Trial notes: a three-helix minibinder against a bacterial dual-specificity phosphatase family protein

The target is a bacterial protein of the dual specificity protein phosphatase family, and the site poses a mixed chemical problem. Exposed methionine and leucine side chains call for greasy cover, glycine-rich loops offer bare backbone for hydrogen bonding, and acidic and basic residues sit close together around them. A binder has to bury the first, reach the second and match charges with the third. The structures and outcomes here are all computed, not measured; whether any of these designs binds in reality is unknown.

Target sequence: MITGFEWIIKSRLAASAMPGLMGPIEDDVDFFGSIGIITVVTLTEKPVSPSLERFGFKSIHYPIPDMGAPRLDETLRLCNALIHDMDNGKPVLVHCKGGLGRTGTIICAVLICRGKSAEQALAEIRKVNKMYVQSAQQEQFLRDFEDYFRNSLQPVHKTSSNLIGTMLQHSR

Starting design, 74 residues: MAIDEAEQERILRILRREARREGDREFRAVLFTLIRELRRAFRRARAQGRPTMTEEEALALFARVKERWEAFDQ

Modelled complex:
């Protein structure tokens, strides 16, 4: 049994605590394999040891300080990569140490990128576990991330590609 | 055997009391998540007529989880 395991989006996006918290890490990684997890995102400041790539997973290390919030631009890039995997038969597991604060924050960020408001995302995951998203800083991040994401959907104003009097039109 | 629900609820009450003693807010939240998972497992075991975890086993589980938690980096 892995602590705090929950499908947030069935067969696409899951949350858990640190693999190895209750017993040998091998049992937890065998469970992940048995349910089809391909991509594992580790949010702890240090990576999981031993590396989950040794067990055949795609491993992404995205360190976030405990009770802290990640950076807006890096989180958008992460969420886009995770959604690509989710949509292409590579179910994603996100974990930190406890599987609640940082994990809940990234899960909500993914839900925001899939069209939910910060409030909707938070309410949805807290129906699964009321302890997801553990700090006021994390809650504020989700509101800021929603605004950041929605602004990123607007046309990006392209700059000239170099110093040689060239093109402010969006051709090249 | 009908492992009575009262014994399982007694074990869960003991575990909740132990979890409330933890000063670390994040770890306390993890322990309450684990207690919810154990409650589900206890219900499944009763429905299937299987033996359930004893009080000693439940406390040993919490002790192991705490030891591993303290060993893990943030």

In the starting design, helix 2 of the binder runs along the target's Thr3–Glu6 stretch, Gly98 and the Asn129–Gln134 loop. Helix 3 and the C-terminal tail cover the target's Met18–Gly23 loop, Lys46 and Lys97. The starting design is the first working design.

Trial 1. Two swaps are made together: Val30Leu in helix 2 and Phe72Gly in the C-terminal tail. Val30 packs on the target's Gly98. Phe72 packs on the target's Met18, Gly20, Leu21 and Lys97, and its backbone hydrogen-bonds to Lys97. The pair is predicted to be strongly damaging, so the working design stays as it is. The model finds no dependable placement for the variant, so no new contacts can be read. A likely factor is that glycine has no side chain to cover the greasy loop, though the pair is not separated here.

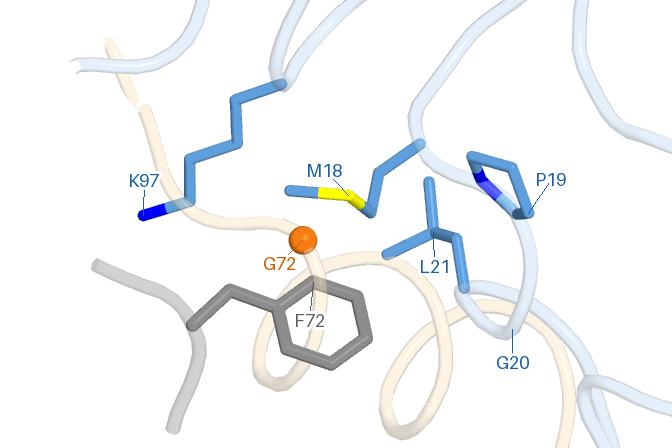
Phe72Gly laid onto the earlier design's pose, with the old side chain gray, the new residue orange and the target's Met18, Pro19, Gly20, Leu21 and Lys97 blue. In every panel, a dashed line is a polar contact in that particular model; some don't hold up in repeat predictions, and the text doesn't count them.

Trial 2. The swaps are Phe72Asp and Asp73Glu, neighbors in the tail. Phe72 has the contacts just described; Asp73 packs on the target's Lys46 and forms a salt bridge with it. Computed binding goes down sharply, and the working design is kept. Again the variant has no reliable modelled pose. Asp72 is small and charged, which probably suits Met18 and Leu21 poorly; Asp73Glu keeps the negative charge, but its own effect is hidden.

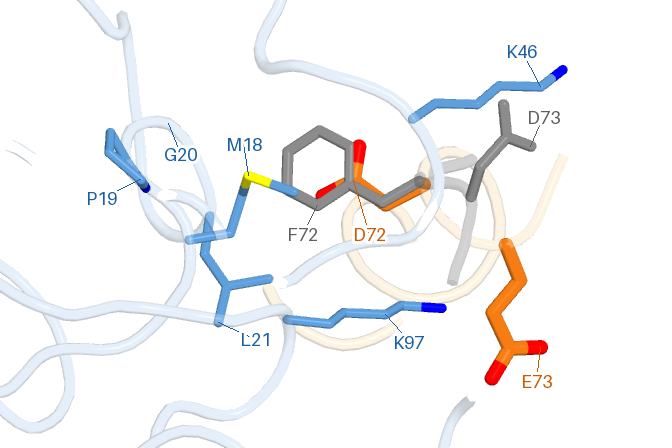
Phe72Asp and Asp73Glu laid onto the earlier design's pose, beside the target's Met18, Pro19, Gly20, Leu21, Lys46 and Lys97.

Trial 3. Asp73Lys is tried alone, at the residue that pairs with the target's Lys46. The variant is less likely to bind, by the model, and is not carried forward. Lys73 still packs on Lys46, but the salt bridge is gone. Two positive charges now sit side by side, which plausibly accounts for the loss.

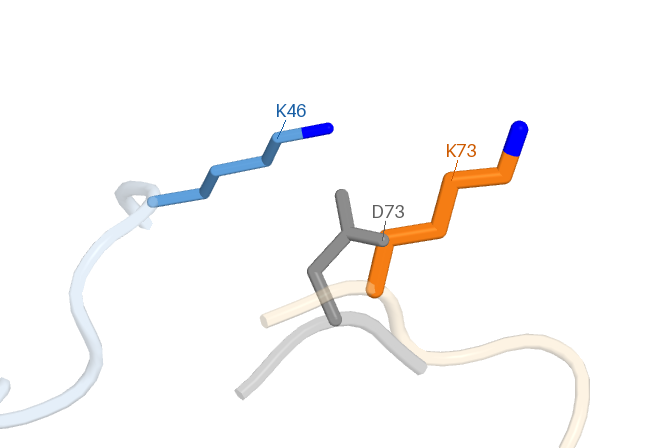
Asp73Lys beside the target's Lys46.

Trial 4. Thr33Lys in helix 2 is combined with Trp69Tyr in helix 3. Thr33 hydrogen-bonds to the target's Asn129. Trp69 packs on the target's Leu21, Lys97 and Gly98, while its backbone hydrogen-bonds to Lys97. The modelled interface deteriorates badly, and the working design stands. No trustworthy contacts emerge for either new residue. Tyrosine is aromatic but smaller than tryptophan, so lost cover is one possible reason; the lysine may matter as much.

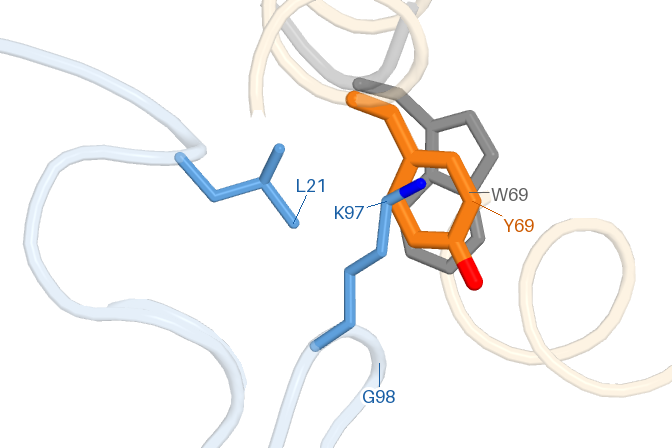
Trp69Tyr beside the target's Leu21, Lys97 and Gly98.

Trial 5. Arg68Ile is a single swap in helix 3. Arg68 hydrogen-bonds to the backbone of the target's Gly20 and Gly23 and packs on Leu21 and Gly23. The change is predicted to be damaging, and the working design does not move. Ile68 keeps only the packing on Leu21. Nearby, Phe72 gains Thr44 but loses Gly20 and Leu21, and Glu26 no longer packs on the target's Met67. The probable reason is that isoleucine cannot hydrogen-bond through its side chain to the exposed loop backbone.

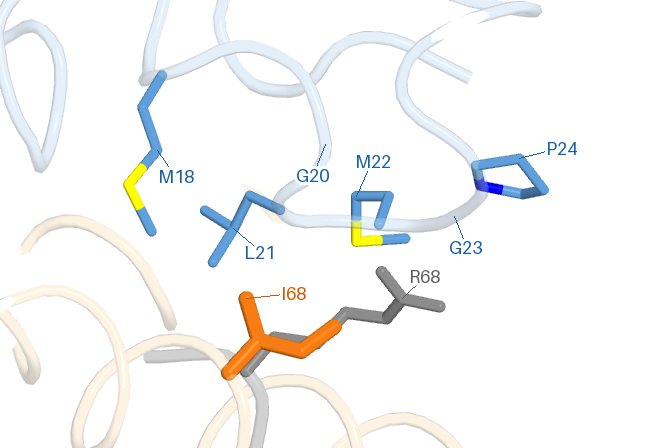
Arg68Ile beside the target's Met18, Gly20, Leu21, Met22, Gly23 and Pro24.

Trial 6. Glu5Lys in helix 1 is paired with Leu34Met in helix 2. Glu5 has no steady contact with the target, whereas Leu34 packs on the target's Met22. This pair is predicted to be advantageous and becomes the working design. Lys5 still touches nothing steadily; Met34 packs on both Thr3 and Met22. Methionine's longer, flexible side chain may explain the wider reach. Yet three polar contacts disappear: Thr33 with Asn129, Arg36 with the backbone of Val128, and Arg40 with Glu6. The contacts therefore explain the gain only in part, and neither swap can claim it.

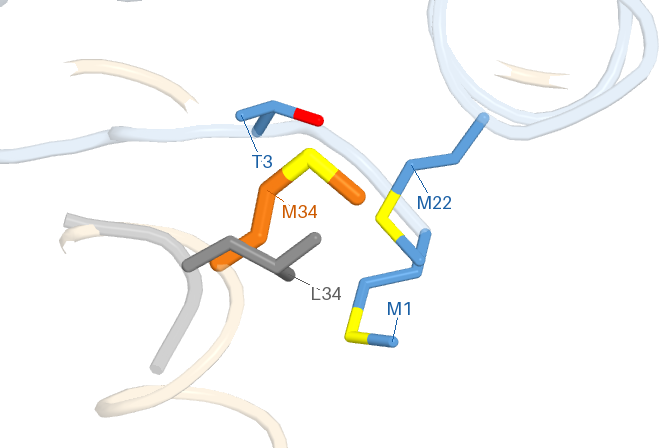
Leu34Met beside the target's Met1, Thr3 and Met22.

Trial 7. Phe72His is tested by itself. In the current working design Phe72 packs on the target's Met18 and Lys97, with its backbone hydrogen-bonded to Lys97. By the model, the variant is much less likely to bind, and it is dropped. Its placement is too uncertain to give contacts. Histidine is aromatic too, but smaller and more polar, probably a poorer cover for Met18.

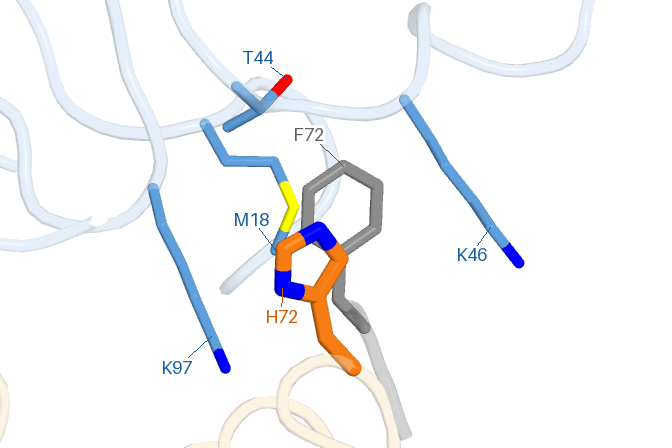
Phe72His laid onto the earlier design's pose, beside the target's Met18, Thr44, Lys46 and Lys97.

Trial 8. Two tail swaps come together, Phe72Gln and Gln74Trp. Phe72 is as in the previous trial. Gln74 packs on the target's Asp66, pairs backbone to backbone with Glu45, and hydrogen-bonds to Arg102 through both backbone and side chain. Computed binding falls steeply, leaving the working design in place. The pose is not dependable. Glutamine is a polar replacement for a greasy ring, and tryptophan lacks the amide group that meets Arg102; either could contribute.

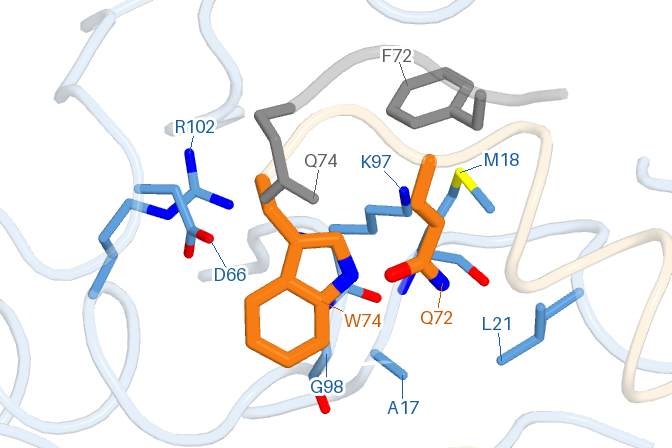
Gln74Trp and Phe72Gln laid onto the earlier design's pose, beside the target's Ala17, Met18, Leu21, Asp66, Lys97, Gly98 and Arg102.

Trial 9. Leu38Tyr in helix 2 accompanies Trp69Gln in helix 3. Leu38 makes only marginal contact with the target's Met1; Trp69 still packs on Leu21, Lys97 and Gly98. The outcome is a large predicted loss, and the working design remains. The model offers no firm position for either side chain. Glutamine gives up the aromatic surface over Leu21, a likely cost, although Leu38Tyr is not ruled out.

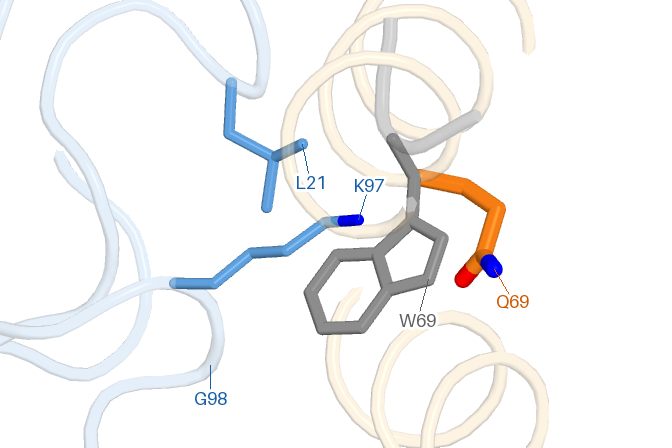
Trp69Gln laid onto the earlier design's pose, beside the target's Leu21, Lys97 and Gly98.

Trial 10. Arg25Gln, in helix 2, joins Trp69Phe. Arg25 makes only slight contact with the target's Gln134, and Trp69 has its usual three partners. The pair is predicted to be highly damaging and is set aside. Gln25 actually gains a hydrogen bond to the backbone of Gln134. Phe69 holds Leu21 and Lys97, including the backbone hydrogen bond, but loses Gly98. In the tail, Phe72 loses its backbone hydrogen bond to Lys97, Asp73 its packing on Lys46 and Gln74 its packing on Asp66. The smaller ring may cover too little, but the swaps are not separated.

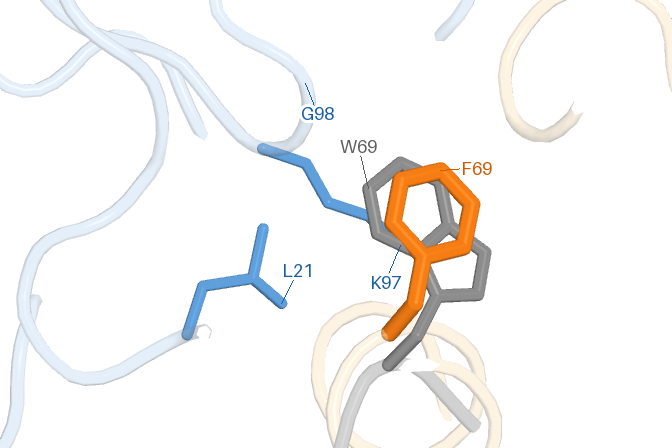
Trp69Phe beside the target's Leu21, Lys97 and Gly98.

Trial 11. Met34Phe is combined with Trp69Tyr. Met34 packs on the target's Thr3 and Met22, and Trp69 on Leu21, Lys97 and Gly98. The modelled interface again deteriorates badly, so nothing changes in the working design. Neither residue settles into a reliable position. Tyrosine's smaller, more polar ring is a reasonable suspect, but phenylalanine at 34 is untested alone.

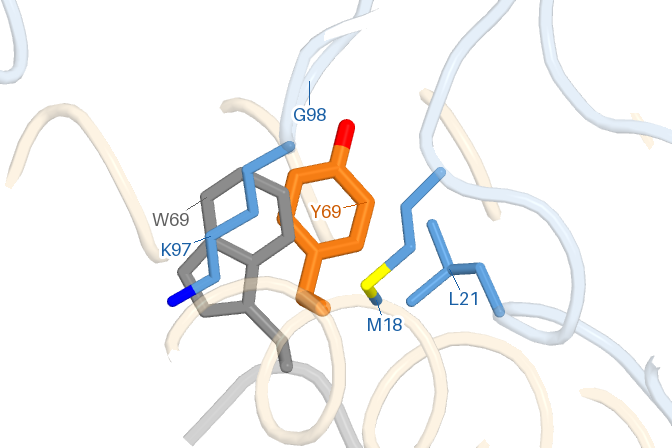
Trp69Tyr laid onto the earlier design's pose, beside the target's Met18, Leu21, Lys97 and Gly98.

Trial 12. Met34Lys is a single swap at the residue packing on Thr3 and Met22. It is more likely to bind, by the model, and becomes the working design. Lys34 still packs on Met22, perhaps through its long hydrocarbon chain. Thr33 regains its hydrogen bond to Asn129, and Glu37 now packs on and hydrogen-bonds to Thr3. Against that, Leu61 leaves Met22 and Arg68 loses its hydrogen bonds to Gly20 and Gly23. With gains and losses so mixed, the contacts do not fully explain the improvement.

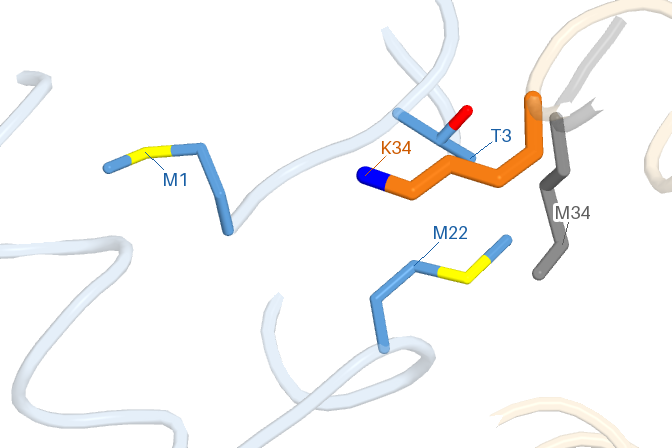
Met34Lys beside the target's Met1, Thr3 and Met22.

Trial 13. Arg25Tyr and Thr33Phe are introduced together in helix 2. Arg25 makes only slight contact with Gln134; Thr33 hydrogen-bonds to Asn129. The result is a steep drop in computed binding, and the working design is retained. Tyr25 packs on the target's Met131, and Phe33 on Thr3 and Gly4. Arg68, Phe72 and Gln74 each gain a hydrogen bond, but Glu37 loses its contacts with Thr3 and the backbone of Gly4. Phenylalanine cannot replace threonine's side-chain hydrogen bond, a plausible part of the loss.

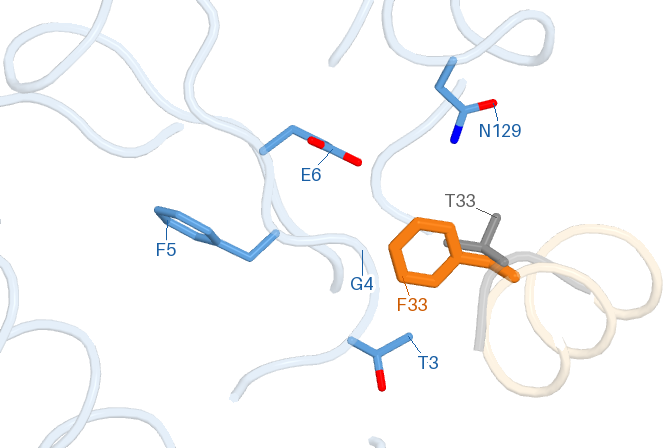
Thr33Phe beside the target's Thr3, Gly4, Phe5, Glu6 and Asn129.

Trial 14. Val30Leu returns, this time with Gln74Glu. Val30 packs on Gly98, and Gln74 now makes a backbone hydrogen bond to the target's Lys46. The pair is predicted to be advantageous and is carried forward as the working design. Leu30 reaches Thr3 and Met22 as well as Gly98. Glu74 forms a salt bridge with Arg102, packs on Thr44 and hydrogen-bonds to the backbone of Glu45, despite the like charge there. Elsewhere, Glu26 also gains a salt bridge with Arg102, while Asp73 loses one with Lys97. A larger greasy side chain and a new opposite charge both fit the gain; their shares are unknown.

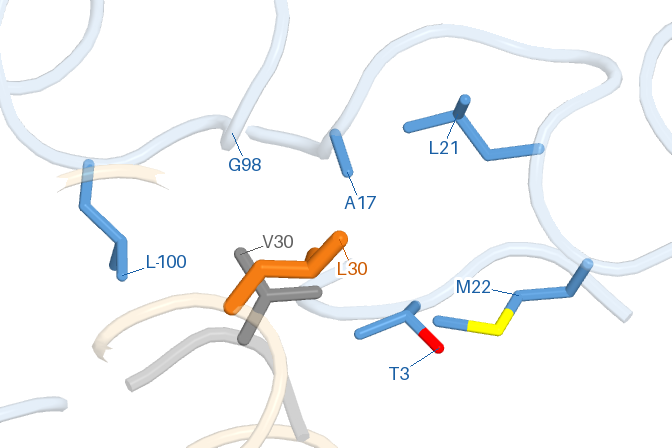
Val30Leu beside the target's Thr3, Ala17, Leu21, Met22, Gly98 and Leu100.

Trial 15. Lys34Met is paired with Phe72His. Lys34 packs on the target's Thr3 and Met22; Phe72 packs on Met18, Thr44, Lys46 and Lys97, with its backbone hydrogen-bonded to Lys97. The combination is predicted to be severely damaging, and the working design is unchanged. No dependable pose is found. Histidine's smaller, more polar ring is the likelier problem, since it also fares badly alone in trial 7.

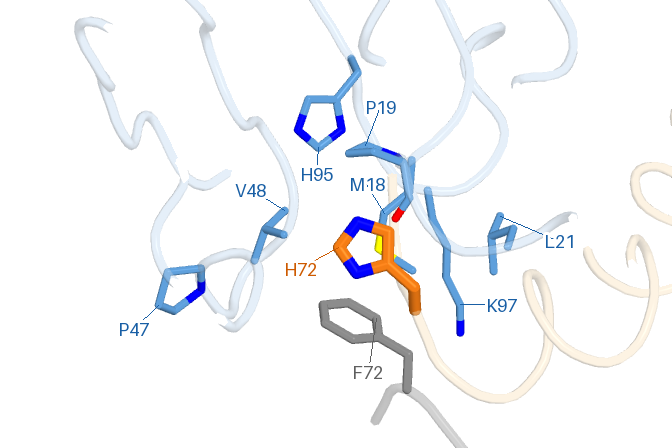
Phe72His laid onto the earlier design's pose, beside the target's Met18, Pro19, Leu21, Pro47, Val48, His95 and Lys97.

The best design overall is the one from trial 14. It differs from the start by Glu5Lys, Val30Leu, Leu34Lys and Gln74Glu, and its computed binding is far better than the starting design's.

Final design: MAIDKAEQERILRILRREARREGDREFRALLFTKIRELRRAFRRARAQGRPTMTEEEALALFARVKERWEAFDE

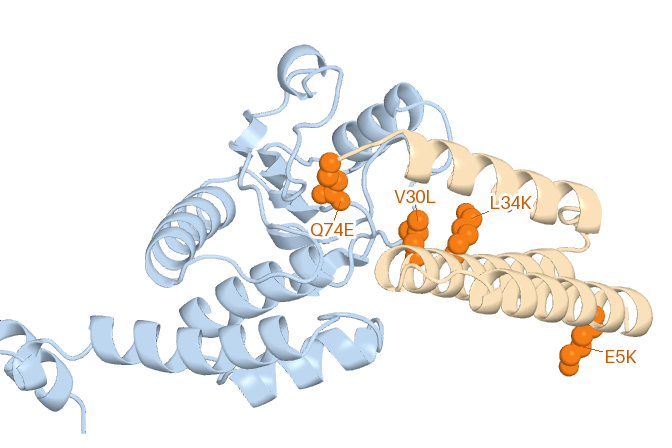
The whole final complex, with the target pale blue, the binder pale orange and the side chains that differ from the start shown as orange spheres.

What this target wants from a binder, as the predictions see it, is a greasy anchor framed by well-matched polar contacts. Position 72 favors phenylalanine over Met18 and Lys97: glycine, aspartate, glutamine and histidine all accompany large predicted losses, and histidine does so alone. Position 69 appears to favor tryptophan over Leu21, Lys97 and Gly98. Tyrosine, phenylalanine and glutamine all fare badly there, but always alongside another swap.

Around that anchor, position 68 favors arginine, which can hydrogen-bond to the backbone of the glycine-rich loop, over isoleucine. Position 73 favors an acid facing Lys46; lysine there is predicted to hurt, and glutamate remains unresolved. At position 34, a long side chain over Met22 seems to suit, with lysine favored over methionine when tested alone. Leucine at 30 and glutamate at 74, near Arg102, are favored as a pair, so neither is proven separately. Threonine at 33 is best kept for Asn129, though its replacements were never tested alone. The things to avoid are small or polar substitutes for the aromatic anchor, a positive charge beside Lys46, and the loss of side chains that hydrogen-bond to the exposed loops.